Mutating an antibody Fv against a Micromonospora helix-turn-helix transcriptional regulator

The target was a helix-turn-helix transcriptional regulator from Micromonospora: MTRSRAQDLNVCGVTAAIAVIDGKWKTALLWLLESGPRRPGELRRQLPGLTEKVLTQALREMEGDGLVHREAYEVLPLKTEYSLTTFGRELAEALAPLSDWGHRRLDKLAEARTAS

The starting antibody Fv was: VH: EVQLVESGGGLVQPGGSLRLSCAASGFSLYYYVMHWVRQAPGKGLEWVASIGESFGWISYADSVKGRFTISADTSKNTAYLQMNSLRAEDTAVYYCARSRPGFETRRDSFDYWGQGTLVTVSS VL: DIQMTQSPSSLSASVGDRVTITCRASQSISSYLAWYQQKPGKAPKLLIYSASSLQSGVPSRFSGSRSGTDFTLTISSLQPEDFATYYCQQSLQTPLTFGQGTKVEIK

Modelled complex:
Amino acid sequence: MTRSRAQDLNVCGVTAAIAVIDGKWKTALLWLLESGPRRPGELRRQLPGLTEKVLTQALREMEGDGLVHREAYEVLPLKTEYSLTTFGRELAEALAPLSDWGHRRLDKLAEARTAS
Amino acid sequence: EVQLVESGGGLVQPGGSLRLSCAASGFSLYYYVMHWVRQAPGKGLEWVASIGESFGWISYADSVKGRFTISADTSKNTAYLQMNSLRAEDTAVYYCARSRPGFETRRDSFDYWGQGTLVTVSS
Amino acid sequence: DIQMTQSPSSLSASVGDRVTITCRASQSISSYLAWYQQKPGKAPKLLIYSASSLQSGVPSRFSGSRSGTDFTLTISSLQPEDFATYYCQQSLQTPLTFGQGTKVEIK
């Protein structure tokens, strides 16, 4: 069953946005890819808890959501890079004010602990 | 108020080891990126290593990879730099610093620094 | 790796002078560029982030600008407390890299 029905459009834009970054690793991957194209091995070295299987699945889902682009270069050794699409970069930019809000909340929690 | 205090520097022979500590207060290091940056006497600044504990991120400069290990203990709000196989060229003041990990353009800009701790590697 | 080439390596200036320090990145870093001030025996202090944004508590005589891969720190009217060494740093990706520094001295 496809999700092209008007009923699915009852999901607010915030909920739809959260759904594409849901999961442990997708925000970290967006963060790393914001600075430019990365090879899968580079992503894993910088995220030591991330297995190859989990990385491959996360990148596939992000590609299916239109957030990343996979480029395969015919060079030796064979080179695959991932990068943000224009849409993925727009999402990363949209996350900035939310990230700032989250950091202000964390600062408030730290102040409360220091005060007690 | 945000504070970072380094400790653990000292004199050590080539091939030796030291462990540096960076005690953080006024914030939880779990939610920030913690960095080590060093400065050899009379020289410029050189990034050494970074850790983003909450999102499992670690990165090292090529000059220290395999010899140094960055880590953090959230319960003590302290970051560490374990330095092994030390060489004369590792002689420097070692600073810890923090940055925000978010999707902000402040990313990896170091808004707070410790006072530094001197590591001297000499025979 | 992204190389940051900073110039000049040193300059002499008088109080009240307009001082300009430049930094060139070896490739595009967008606006991911920070400027630091360091006085002898002290840790660096963040002045400018995101190429042109002034850090809280930093005097407005400091400003930053970008043109492509060329970045500029300007001190509009040099004050006695501004004699220091200044560093640029690309904040785009690891390895995080600094310019070699610019020492601003009393003329």

All structures and binding effects here were computed rather than measured, so however plausible, they remain predictions.

The first mutant, carrying H:P101N and H:G102L, was predicted to bind the target far worse. (H: and L: mark the antibody's heavy and light chains, each numbered sequentially; residues without a prefix are the target's.) In CDR-H3, H:Pro101 had rested against His103, and the backbone of H:Gly102 had hydrogen-bonded to Trp31. The mutant had no reliable pose. Replacing a rigid proline and a flexible glycine together may have reshaped the loop.

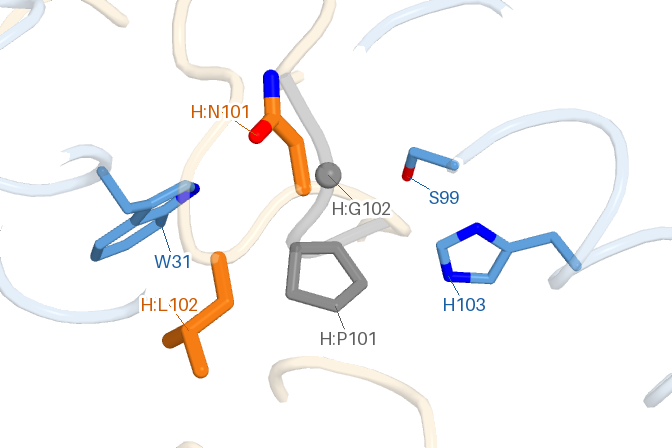
H:G102L and H:P101N laid onto the parent pose near Trp31, Ser99 and His103, with old side chains gray, new ones orange and target residues blue. Throughout, dashed lines are the polar contacts of just the one model drawn; the text follows the consensus of the predictions, so the two can differ.

Relative to the parent sequence, H:W57F with H:G102D made a better predicted binder. In CDR-H2, H:Phe57 kept the tryptophan's packing on Trp31, Leu32 and Gln46, but lost Leu47 and the hydrogen bond to Gln46. H:Asp102 traded the glycine's bond to Trp31 for hydrogen bonds to Ser99 and His103, despite sitting near the like-charged Asp100. Nearby, H:Pro101 settled against Trp31, H:Glu104 met Ala96, and H:Tyr31 gained a backbone hydrogen bond to His103. Neither mutation could be credited alone, and both entered the parent sequence.

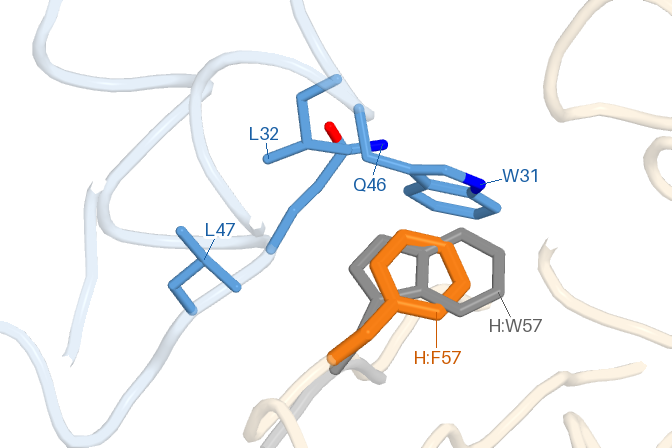
H:W57F with Trp31, Leu32, Gln46 and Leu47.

The complex with the H:G26K mutant was computed to hold about as tightly as the parent's. This CDR-H1 glycine had only grazed Ala110. The lysine reached Thr114, and H:Phe103 picked up Thr27, but these additions apparently counted for little. The mutation was not kept.

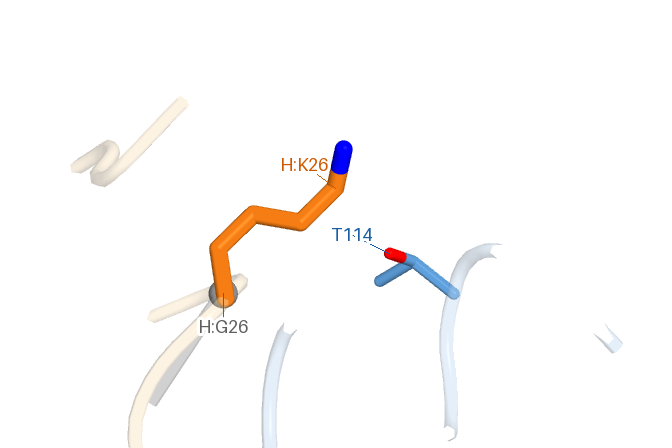
H:G26K beside Thr114.

With H:R100Q, the antibody was expected to bind far less tightly. H:Arg100 in CDR-H3 had formed a salt bridge with Asp100 and lain against His103, whereas the mutant could not be placed with confidence. Glutamine is shorter and neutral, so the arginine's reach and charge probably both mattered.

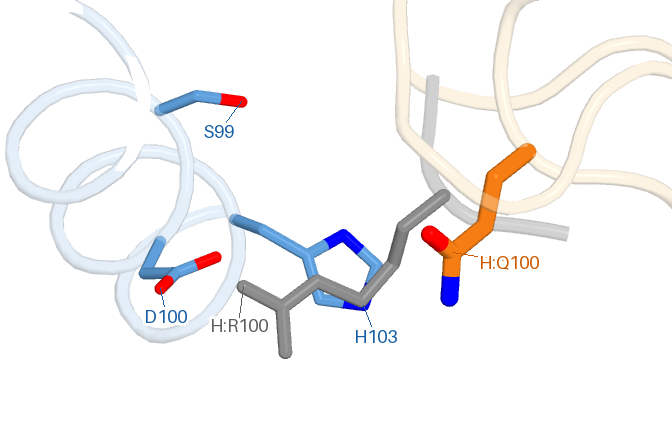
H:R100Q with Ser99, Asp100 and His103.

Carrying H:F103A and L:Y32H, the antibody was predicted to attach far less firmly. H:Phe103 had filled a hydrophobic patch formed by Leu30, Trp31, Ala92, Leu95 and Ala96, while L:Tyr32 in CDR-L1 had hydrogen-bonded to Glu34. No dependable pose remained. Alanine could hardly cover that patch, though the light-chain change may have contributed too.

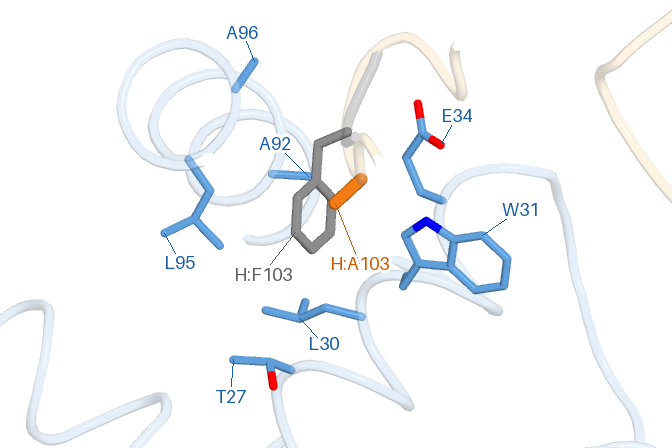
H:F103A laid onto the parent pose among Thr27, Leu30, Trp31, Glu34, Ala92, Leu95 and Ala96.

The mutant combining H:R100K and H:R106N bound much worse in the prediction, and its placement was uncertain. Lysine preserved the charge facing Asp100, but lacks the flat guanidinium group that could also lie against His103. Charge alone may therefore have been insufficient, although H:Arg106, which had no stable target contact, could have been supporting CDR-H3.

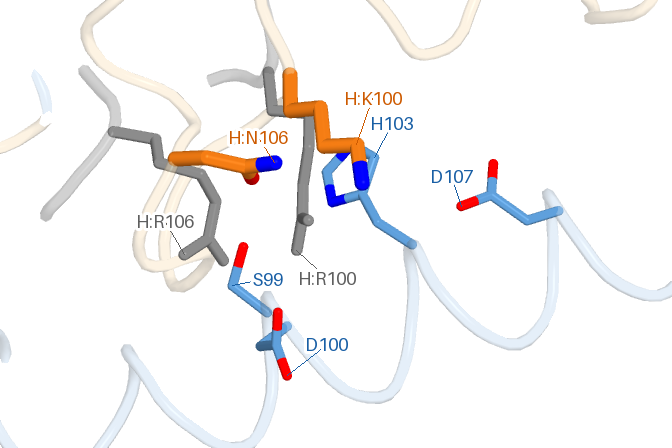
H:R100K and H:R106N laid onto the parent pose near Ser99, Asp100, His103 and Asp107.

Compared with the parent sequence, H:R100Y with H:R106P gave a far poorer predicted binder, again without a trustworthy pose. Tyrosine offers a flat face for His103 but cannot form the salt bridge with Asp100, and proline may have constrained the loop's backbone.

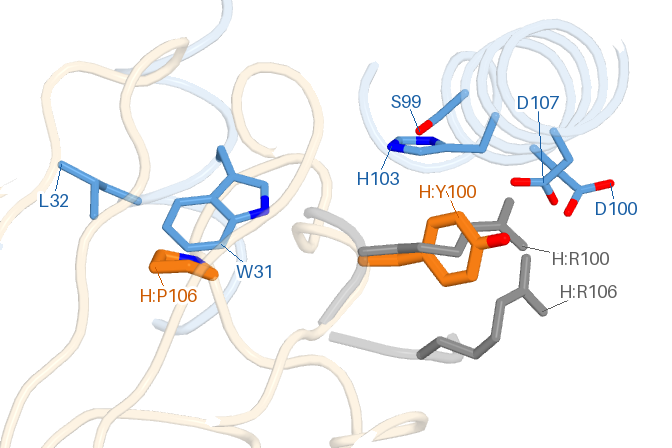
H:R100Y and H:R106P laid onto the parent pose near Trp31, Leu32, Ser99, Asp100, His103 and Asp107.

The complex carrying H:F55Y and L:L92H was modelled as less tight than the parent's. H:Tyr55 in CDR-H2 packed on Ala28 and Trp31 as phenylalanine had. L:His92 in CDR-L3 kept the leucine's contact with Ser35 and added a backbone hydrogen bond to it. Elsewhere, though, backbone hydrogen bonds from H:Tyr31 to His103 and from H:Pro101 to Trp31 disappeared, suggesting a less favorable fit overall. Neither mutation was kept.

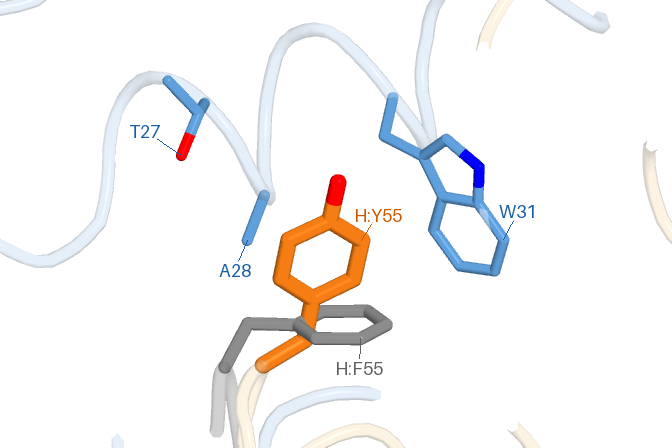
H:F55Y with Thr27, Ala28 and Trp31.

With H:G52L, the antibody was expected to bind more tightly. The CDR-H2 glycine had made no lasting target contact, but leucine packed on Trp31, probably filling a gap beside the indole ring with nonpolar surface. H:Phe55 and H:Phe103 both gained contact with Thr27, while H:Glu104 left Ala96. This mutant became the parent sequence.

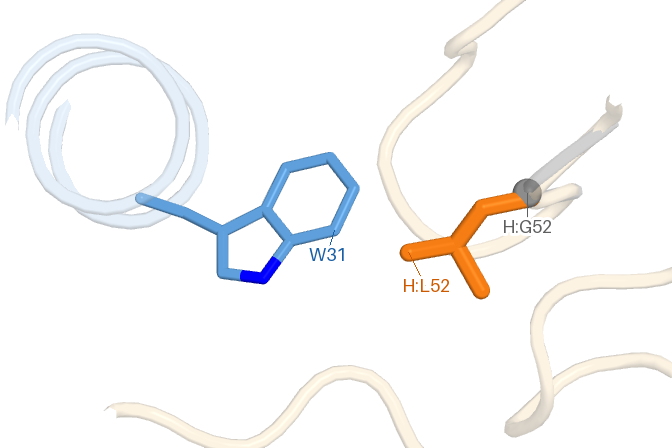
H:G52L beside Trp31.

Bearing H:P101I and L:L92H, the antibody was predicted to attach less firmly. H:Ile101 still touched Trp31, but gave up the proline's packing on His103, and its backbone hydrogen-bonded to Ser99 and His103 instead of Trp31. L:His92 packed on Ser35 and bonded to its backbone. H:Tyr31 again lost its bond to His103. Both mutants containing L:L92H had thus fared worse, but it was never tested alone.

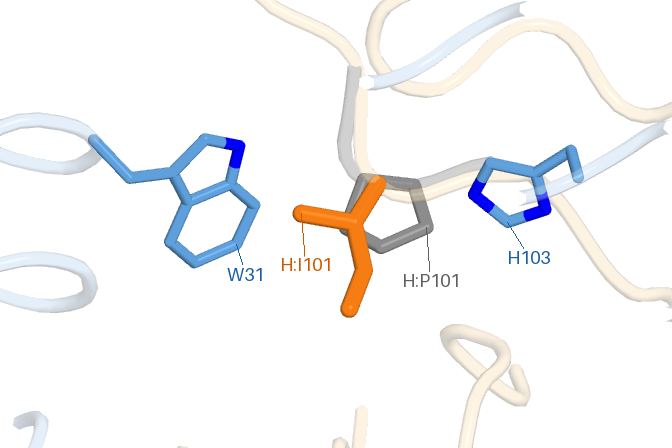
H:P101I with Trp31 and His103.

The mutant with H:R100N and L:T94N was computed to bind far worse, and had no reliable pose. Short, neutral asparagine could not reproduce the arginine's salt bridge to Asp100. L:Thr94 in CDR-L3 had hydrogen-bonded to Gln46, so a second contact was also at risk.

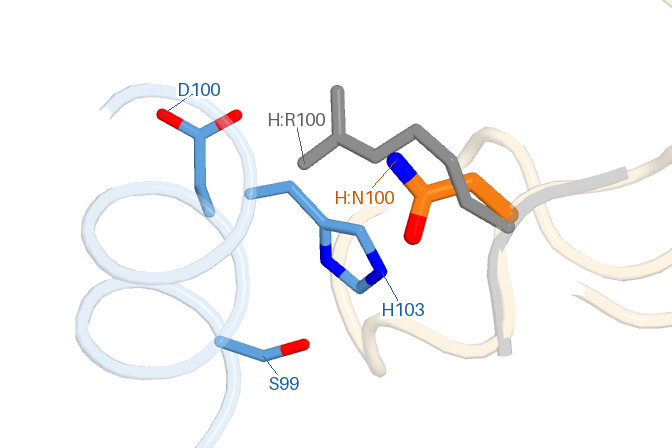
H:R100N laid onto the parent pose near Ser99, Asp100 and His103.

Against the parent sequence, H:Y31R with H:V33I made a much poorer predicted binder. In CDR-H1, H:Tyr31 had packed on Leu106 and made its backbone bond to His103, while H:Val33 had touched Trp31. The mutant's position was uncertain. Arginine may have suited Leu106 poorly, or the larger isoleucine may have crowded Trp31.

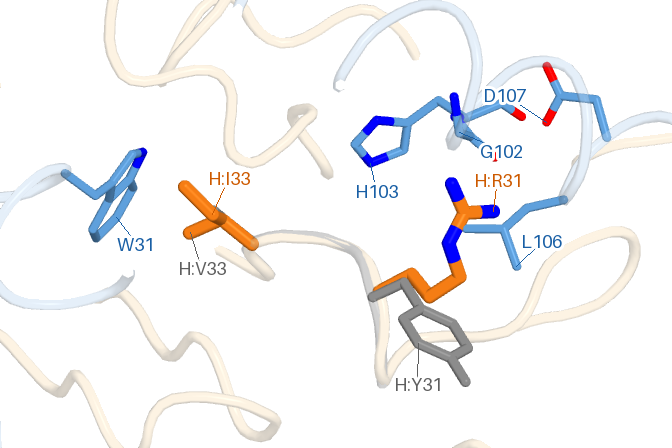
H:Y31R and H:V33I laid onto the parent pose near the target's Trp31, Gly102, His103, Leu106 and Asp107.

The H:R107K complex was modelled as about equal in strength to the parent's. Lysine at this CDR-H3 position kept both the salt bridge with Glu34 and the hydrogen bond to the Trp31 backbone. It lost the arginine's packing on Trp31, but also its closeness to the like-charged Arg38, and those effects may have cancelled. The parent sequence retained arginine.

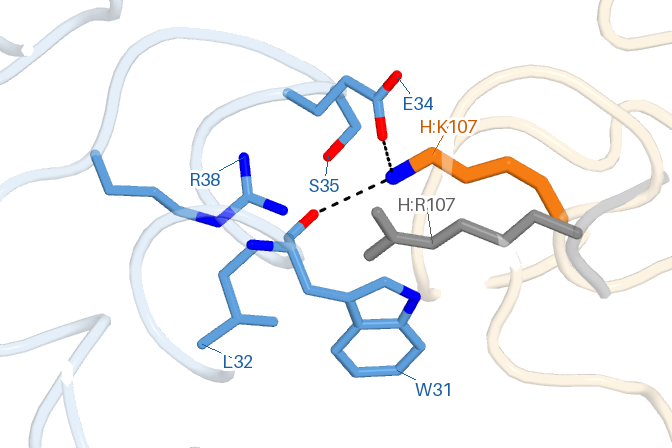
H:R107K with Trp31, Leu32, Glu34, Ser35 and Arg38.

With H:F103T, the antibody was expected to bind less tightly. The phenylalanine had spanned Thr27, Leu30, Trp31, Glu34, Ala92, Leu95 and Ala96, whereas threonine only brushed Ala96. This single mutation supported the idea that the patch needed a large hydrophobic side chain.

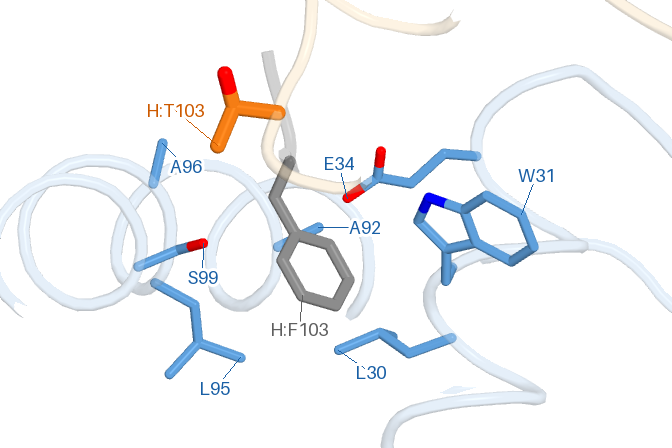
H:F103T among Leu30, Trp31, Glu34, Ala92, Leu95, Ala96 and Ser99.

Carrying H:G26K and H:D108F, the antibody was predicted to attach more firmly. H:Lys26 merely skimmed Ala110 and Thr114. In CDR-H3, H:Asp108 had lacked a stable target contact, but H:Phe108 packed on Trp31, and L:Gln93 gained a hydrogen bond to Arg38. Since H:G26K alone had made little difference on an earlier parent, the new aromatic contact was the likelier cause. Both mutations were kept.

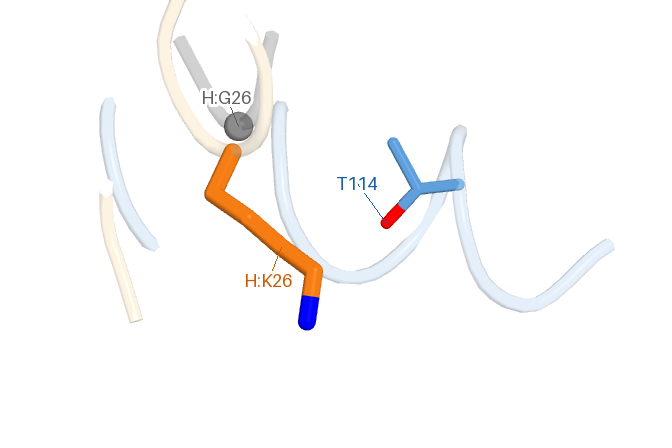
H:G26K beside Thr114.

That mutant was the best overall, with a confidently modelled interface and far better predicted binding than the start. It carried H:G26K, H:G52L, H:W57F, H:G102D and H:D108F.

Its sequence was: VH: EVQLVESGGGLVQPGGSLRLSCAASKFSLYYYVMHWVRQAPGKGLEWVASILESFGFISYADSVKGRFTISADTSKNTAYLQMNSLRAEDTAVYYCARSRPDFETRRFSFDYWGQGTLVTVSS VL: DIQMTQSPSSLSASVGDRVTITCRASQSISSYLAWYQQKPGKAPKLLIYSASSLQSGVPSRFSGSRSGTDFTLTISSLQPEDFATYYCQQSLQTPLTFGQGTKVEIK

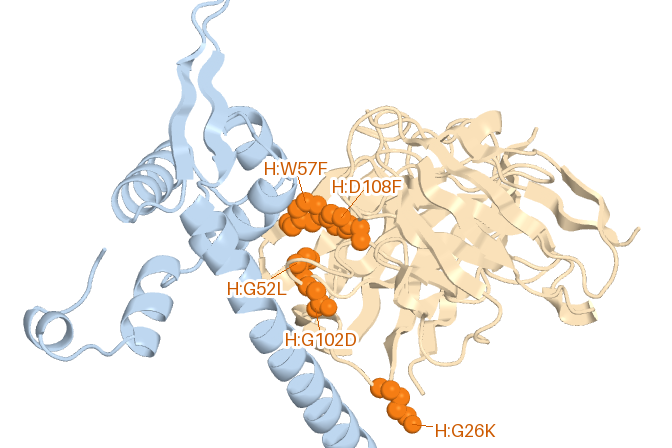
The final complex, with the target pale blue, the antibody pale orange and side chains differing from the start as orange spheres.

The predictions favored surrounding the target's Trp31 with nonpolar side chains. H:Val33, H:Phe55, H:Phe57 and H:Pro101 all lay against it, and predicted binding improved in the mutants that added H:Leu52 and H:Phe108. They also favored a large aromatic at H:103 for the patch around Leu30, Ala92 and Leu95, arginine at H:100 for Asp100 and His103, and either arginine or lysine at H:107 for Glu34. Around this core, H:Tyr31 and H:Tyr32 met the helix bearing His103, Leu106 and Asp107, the H:Ile58 backbone and L:Thr94 bonded to Gln46, and L:Gln93 reached Arg38.

The clearest changes to avoid were replacing H:Arg100 and shrinking H:Phe103. Mutants that replaced H:Pro101, changed H:Tyr31 and H:Val33, or put histidine at L:92 were also disfavored in the predictions, though those mutations only ever came in pairs.